Side-chain swaps in a minibinder against gamma-glutamylcyclotransferase

An exposed strand proline marks the binding site on gamma-glutamylcyclotransferase from Hyphomicrobiales, sharing the surface with leucines, arginines and a proline-glycine loop. The binder is a helical miniprotein of 78 residues. All structures and effects on binding described here come from computation, not experiment.

Target sequence: MTSRLYFAYGSNMDRAHMARLCPQAEPYGVAALRSYKYVMAASGFATVIPWPGSFVHGVLWKVGPKEIAALDRYEDVAGGLYRAVHLPVKYNDRLLRALIYLASGDKTGVTPPGYIEKIVQAAKDWNFPAGYVEHLAKQSAAGAKRMR

Starting binder: QNFGESLEEAKEFAKDLLKFAKEEYGKDFLEVDFEGDKEAIKSLLKEVEDKLKNGDFSEPQKEFLKMFILLLKFILNQ

The predicted pose of the binder on its target:
Amino acid sequence: MTSRLYFAYGSNMDRAHMARLCPQAEPYGVAALRSYKYVMAASGFATVIPWPGSFVHGVLWKVGPKEIAALDRYEDVAGGLYRAVHLPVKYNDRLLRALIYLASGDKTGVTPPGYIEKIVQAAKDWNFPAGYVEHLAKQSAAGAKRMR
Amino acid sequence: QNFGESLEEAKEFAKDLLKFAKEEYGKDFLEVDFEGDKEAIKSLLKEVEDKLKNGDFSEPQKEFLKMFILLLKFILNQ
Repeated sequence: MTSRLYFAYGSNMDRAHMARLCPQAEPYGVAALRSYKYVMAASGFATVIPWPGSFVHGVLWKVGPKEIAALDRYEDVAGGLYRAVHLPVKYNDRLLRALIYLASGDKTGVTPPGYIEKIVQAAKDWNFPAGYVEHLAKQSAAGAKRMR
Repeated sequence: QNFGESLEEAKEFAKDLLKFAKEEYGKDFLEVDFEGDKEAIKSLLKEVEDKLKNGDFSEPQKEFLKMFILLLKFILNQ
């Protein structure tokens, strides 16, 4: 079975969470999705939308068919909450094809308390560039204030 | 540090995306080269838009083309 790469930019960057969801997934590394920006979907969870000139850091996981099935269920692809796509992500100096889940629709929502802190902590644990971690934390706090 | 990319970085990325597409979808997918001048980019944008409108593509290919179109428009508006 040929493994695939899955790009996580939200809650699935958390190792404990990902290990529960996909016990056989293996970390591949930190990568960037270019020409996209991080936003909160109407569901209140993370998504990314096309935004040339910006980028999103995330974690690449090696996944097989079992893991993809679990991810599809978790993201409720059948119910239309998220949709699975394949996009190039930059890993070191190469573009790699990666599975990514995008929220259906482009409306933003209210961020649940504690959600963003978990994503920021996961970003720190993966040693994302410090400037990105700071930007993410500021963006999340500003978003929460505006929405409340 | 700003969370953004320069015009030159955007052009480099567009060139890398064409290379990626040729490797992943075959050289016949977009039979074009990226030239950095404005008129060439306008011509490329029209061709990609026509291909997306008229082509029979997989969902990953459609997502790639849509993102590529947005990137070319961004470059042209700089």

Each mutant is built on and compared with the working design, meaning the best so far, and its swaps carry forward only where stated. Swaps always refer to binder residues.

F74Y adds a hydroxyl to a helix 3 ring that rests on target P52 and G53. Predicted binding is essentially unchanged. Tyrosine covers the same loop residues, suggesting that the ring does the work, although binder L17 loses touch with target P88.

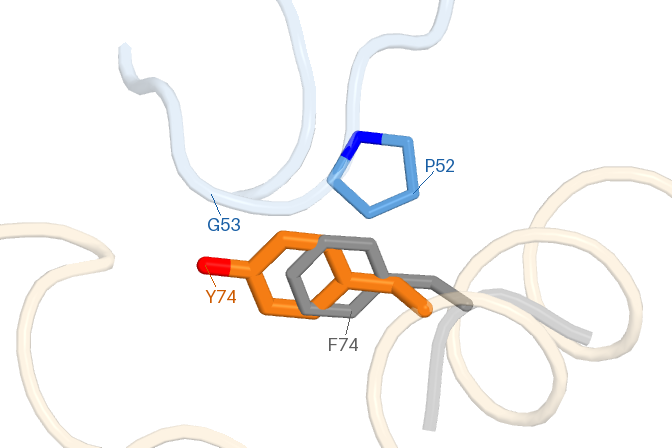
F74Y beside target P52 and G53, with the old side chain gray, the new one orange and target residues blue. Throughout, dashed lines are the polar contacts of just the one model drawn; some don't hold up in repeat predictions, and the text doesn't count them.

F3L+L71F replaces a loop phenylalanine lying against target S54, Y132 and H135, and a helix 3 leucine grazing target S35 and P52. The mutant ranks far lower. Binder L3 has no stable contact, F71 only brushes target S35, and binder E9 loses its backbone hydrogen bond to target R34. Neither swap can be singled out as the cause.

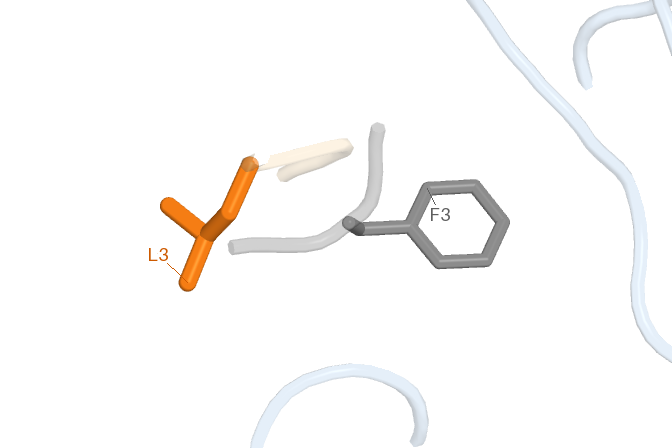
F3L, with the old binder overlaid on the new pose and no target residue near enough to draw.

F13Q puts an amide in helix 1, where phenylalanine meets target R34 and L95. The ranking holds about level. Glutamine keeps R34, leaves L95 and hydrogen-bonds to target S35, while binder D16 picks up L95. These gains may offset the lost aromatic packing.

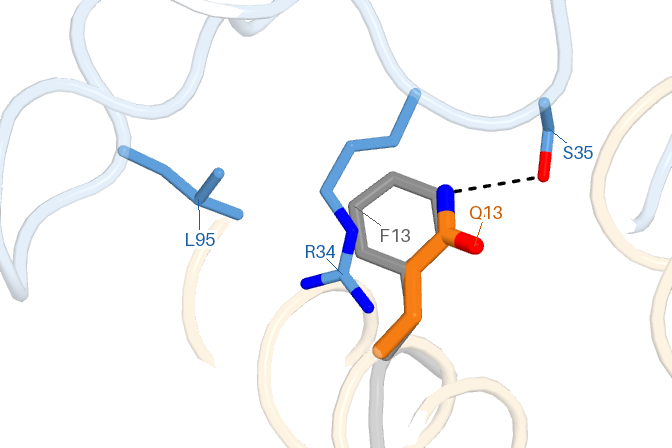
F13Q with target R34, S35 and L95.

F3G+F20Y removes the loop ring from target S54, Y132 and H135, and adds a hydroxyl to the helix 1 ring covering target P88, L95, L96 and R97. Predicted binding is stronger, and both swaps enter the working design. Binder G3 merely skims target G53 and S54, while Y20 retains P88, L95 and R97. A more flexible loop or a more polar ring edge could help, but this mutant cannot separate them.

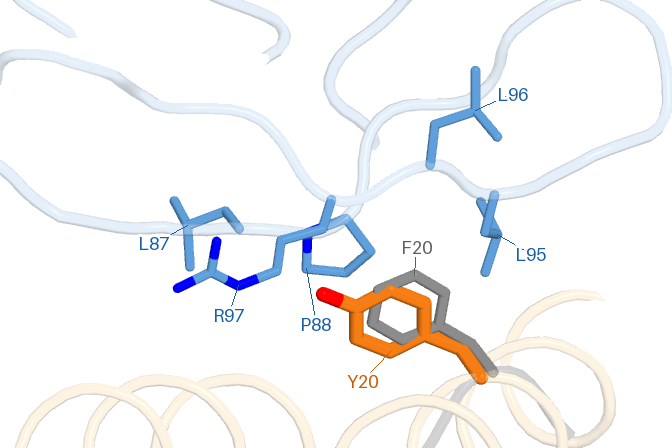
F20Y among target L87, P88, L95, L96 and R97.

E24Y exchanges a helix 1 glutamate that lies along target R97 and forms a salt bridge with it. Predicted binding becomes much weaker. Tyrosine still touches the arginine, but the bridge is gone and the binder shifts position. The charge pair probably helps hold this helix in place.

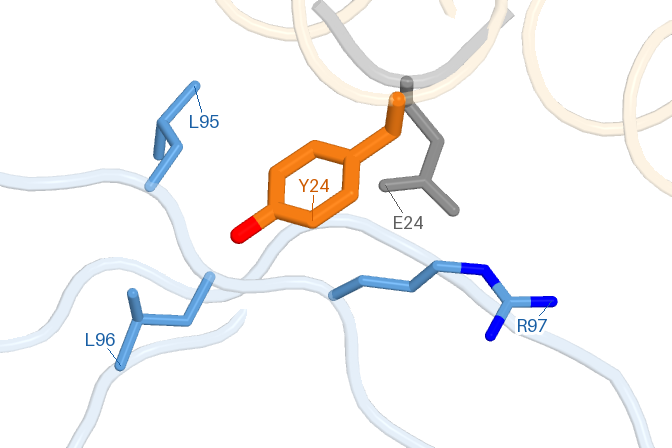
E24Y near target L95, L96 and R97.

F74L substitutes a branched side chain for the ring over target P52 and G53. This mutant ranks lower. Leucine reaches only P52, and binder E5 and E9 lose hydrogen bonds to target G53 and R34, despite new packing on target V85 and P88. Since tyrosine is tolerated, a flat ring seems to suit the exposed glycine backbone.

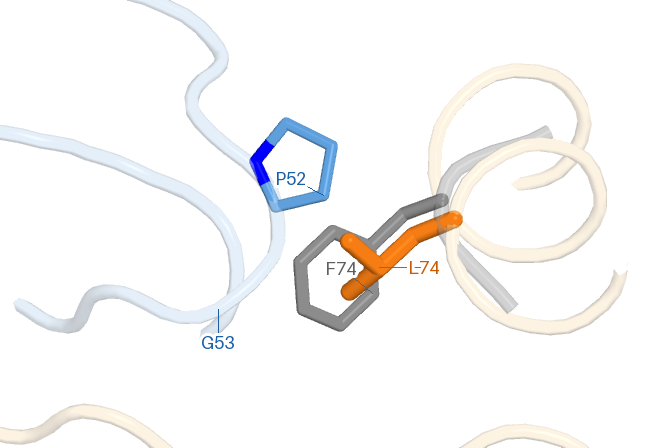
F74L against target P52 and G53.

Y20S+E63A shortens both the tyrosine on target P88, L95 and R97 and the helix 3 glutamate paired with target R83. The result ranks far lower. No reliable bound arrangement emerges, so new contacts cannot be assigned. Removing a ring and a salt bridge together plausibly leaves too little to position the binder.

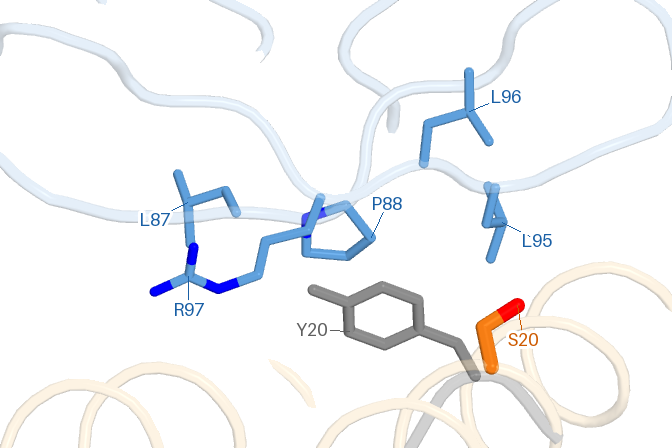
Y20S, superimposed on the earlier design's pose, with target L87, P88, L95, L96 and R97.

A10S adds a hydroxyl to a helix 1 alanine with no lasting target contact. Predicted binding strengthens, and the swap is kept. Serine lightly touches target G53, while in helix 3 binder P60 gains target V85 and binder E63 gains V85 and L102. The benefit may be indirect, through a small change in how the binder sits.

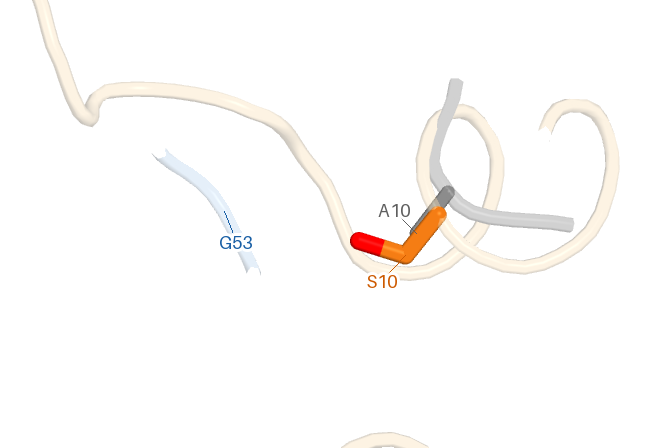
A10S next to target G53.

E24P+L70V alters the glutamate bridging to target R97 and a helix 3 leucine on target P50. The pair ranks lower. Proline makes no steady contact, whereas valine touches target P50 and P52. Among other shifts, binder K66 approaches the like-charged target R83. The lost bridge is a likely cost, as with E24Y, and proline may strain the helix, but neither swap is tested alone.

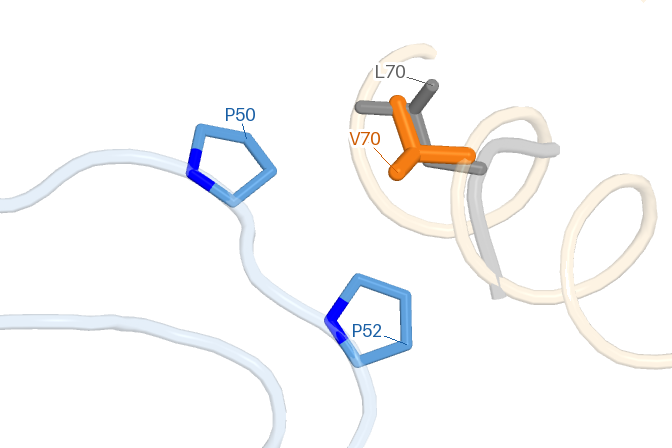
L70V with target P50 and P52.

Y20F takes the hydroxyl back off the ring on target P88, L95 and R97. Predicted binding is weaker. Phenylalanine has the same partners, but the helix 3 contacts with target V85 and L102 disappear. This isolates a benefit of tyrosine in the working design, though its local contacts do not explain why.

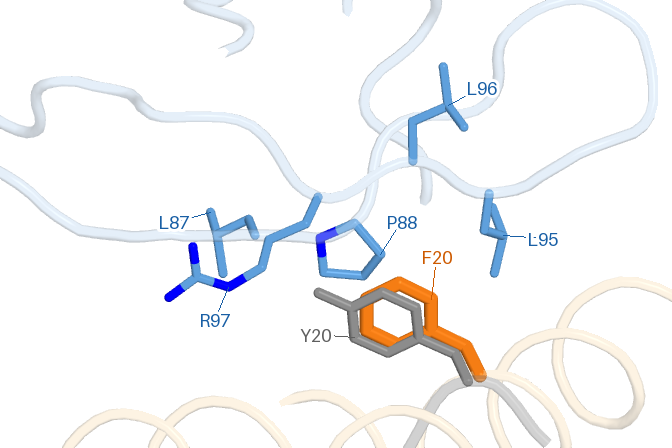
Y20F among target L87, P88, L95, L96 and R97.

D16R+F64Q changes a helix 1 aspartate at the edge of target L95 and a helix 3 phenylalanine on target P88. The ranking falls sharply. Arginine hydrogen-bonds to the backbone of target D93 but sits near the positive target R34, which gains a salt bridge to binder E12. Glutamine stays on P88, while binder Y20 leaves target R97 and helix 3 leaves target V85. Charge repulsion, poorer nonpolar cover of the proline, or both may be responsible.

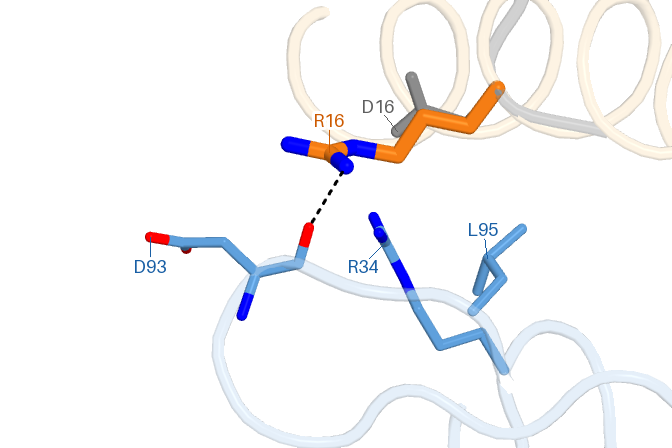
D16R with target R34, D93 and L95.

E9K reverses the charge of a helix 1 glutamate that now only grazes target R34. Predicted binding weakens. Lysine is equally peripheral, and helix 3 loses target V85 and L102. A positive charge near the arginine is probably unfavorable even without close contact.

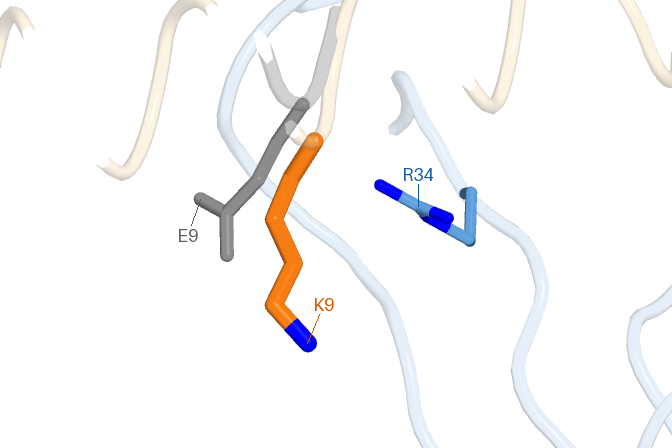
E9K beside target R34.

E63D shortens the acid that pairs with target R83 and leans on target V85, L87 and L102. The mutant ranks about the same. Aspartate preserves the salt bridge without that packing, and binder P60 also leaves V85. Charge appears to matter more here than length.

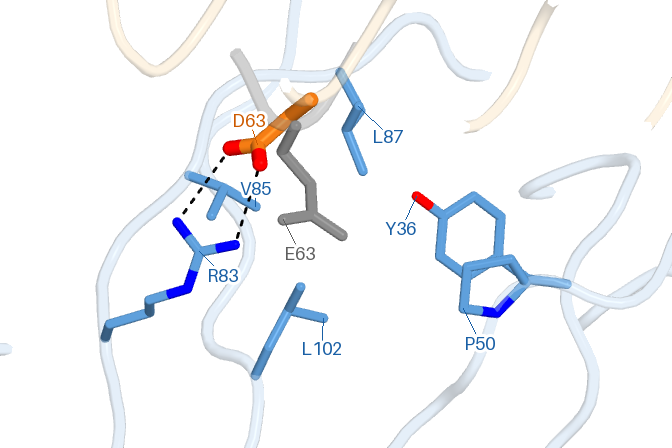
E63D with target Y36, P50, R83, V85, L87 and L102.

E5M replaces a loop glutamate that forms a salt bridge with target R34 and lies against target G53, bonded backbone to backbone. The mutant ranks lower. Methionine keeps the G53 interactions and rests against R34, which points to the missing charge as the cost.

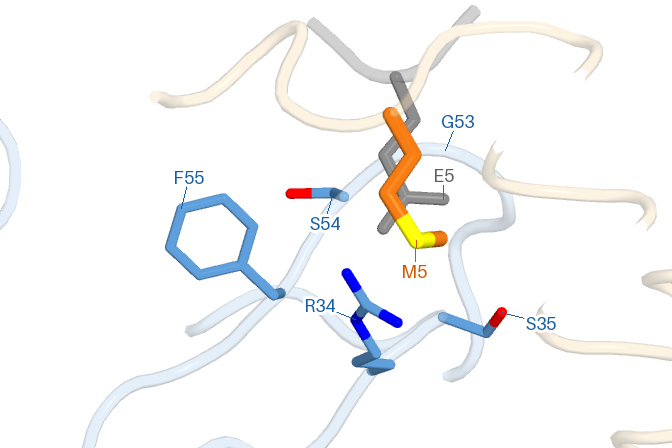
E5M near target R34, S35, G53, S54 and F55.

P60S changes a helix 3 proline that touches target A84 and V85 and shares a backbone hydrogen bond with target H86. Predicted binding is stronger, and serine joins the working design. It lies against H86 and hydrogen-bonds to its backbone, while binder D16 gains target L95 and binder E63 leaves V85. A small hydrogen-bond donor plausibly fits this exposed strand better than proline.

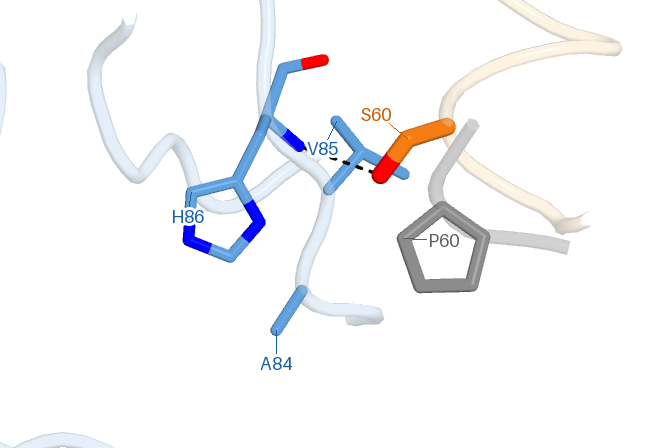
P60S along target A84, V85 and H86.

L17Y enlarges a helix 1 leucine that sits on target P88. Predicted binding is weaker. Tyrosine keeps P88, reaches target L95 and hydrogen-bonds to the backbone of target R34, and binder M67 gains target P50. These additions do not explain the decline, although crowding is possible.

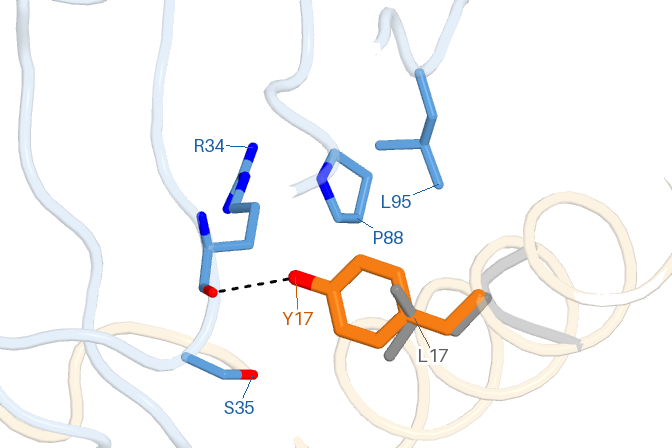
L17Y with target R34, S35, P88 and L95.

G4K gives a long, charged side chain to a loop glycine that skims target G53. Predicted binding stays much the same. Lysine also hardly meets G53 and probably faces solvent. Elsewhere, binder L71 gains target P52 and binder E63 loses target L87.

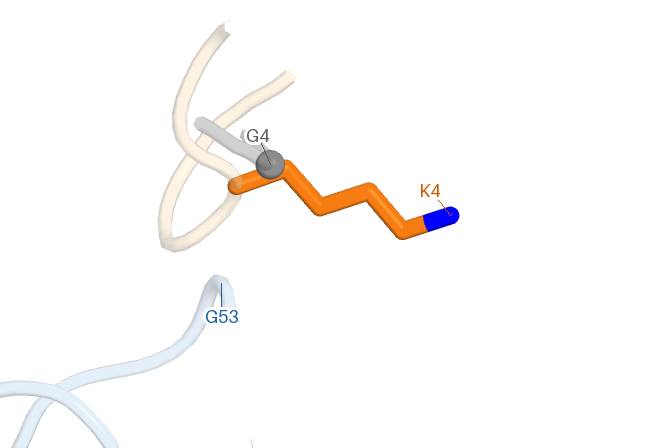
G4K near target G53.

L70M places an unbranched side chain where leucine meets target P50 and P52. The ranking scarcely moves. Methionine touches the same prolines, suggesting that either nonpolar shape serves.

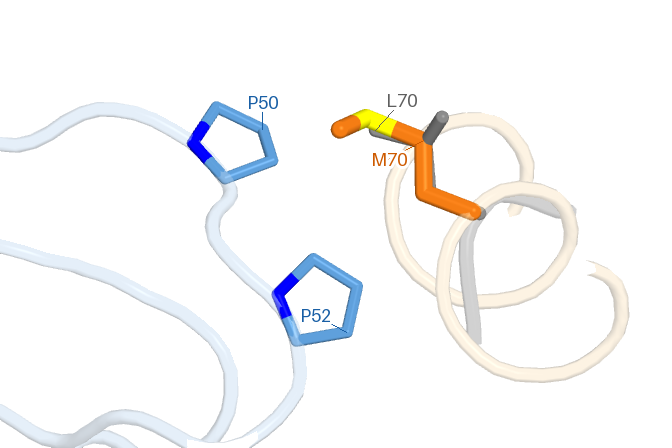
L70M against target P50 and P52.

The best design overall carries F3G+A10S+F20Y+P60S. It ranks far higher than the starting binder, and its interface is predicted with confidence.

Final binder: QNGGESLEESKEFAKDLLKYAKEEYGKDFLEVDFEGDKEAIKSLLKEVEDKLKNGDFSESQKEFLKMFILLLKFILNQ

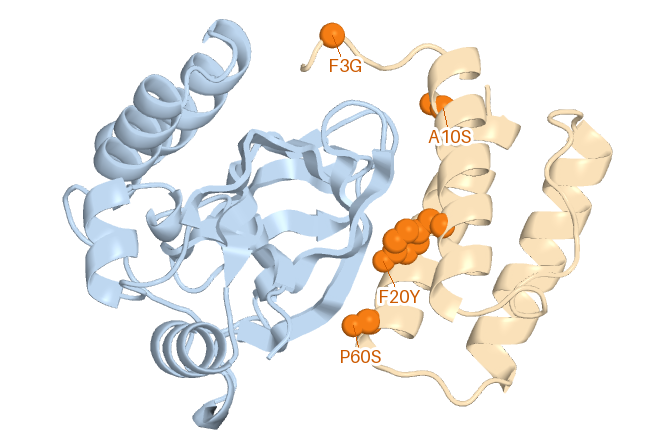
The final complex, with the target pale blue, the binder pale orange and side chains that differ from the start as orange spheres.

The predictions favor a binder that covers this target's prolines with nonpolar side chains and meets its arginines with acids. Binder L17, Y20 and F64 gather on target P88, with leucine preferred to tyrosine at 17 and tyrosine to phenylalanine at 20. Position 74 favors an aromatic ring over target P52 and G53, while position 70 accepts leucine or methionine on target P50 and P52. Binder E5, E24 and E63 pair with target R34, R97 and R83, respectively, and aspartate also serves at 63. Serine is favored at 60, against the backbone of target H86, and at 10, near target G53. Binder positions 4 and 13 tolerate the polar replacements tried.

The predictions disfavor trading the acids at 5 or 24 for uncharged packing, placing lysine at 9 near target R34, and trimming positions 20 and 63 together. The pairs F3L+L71F and D16R+F64Q are also best avoided, though the share of each swap remains unresolved.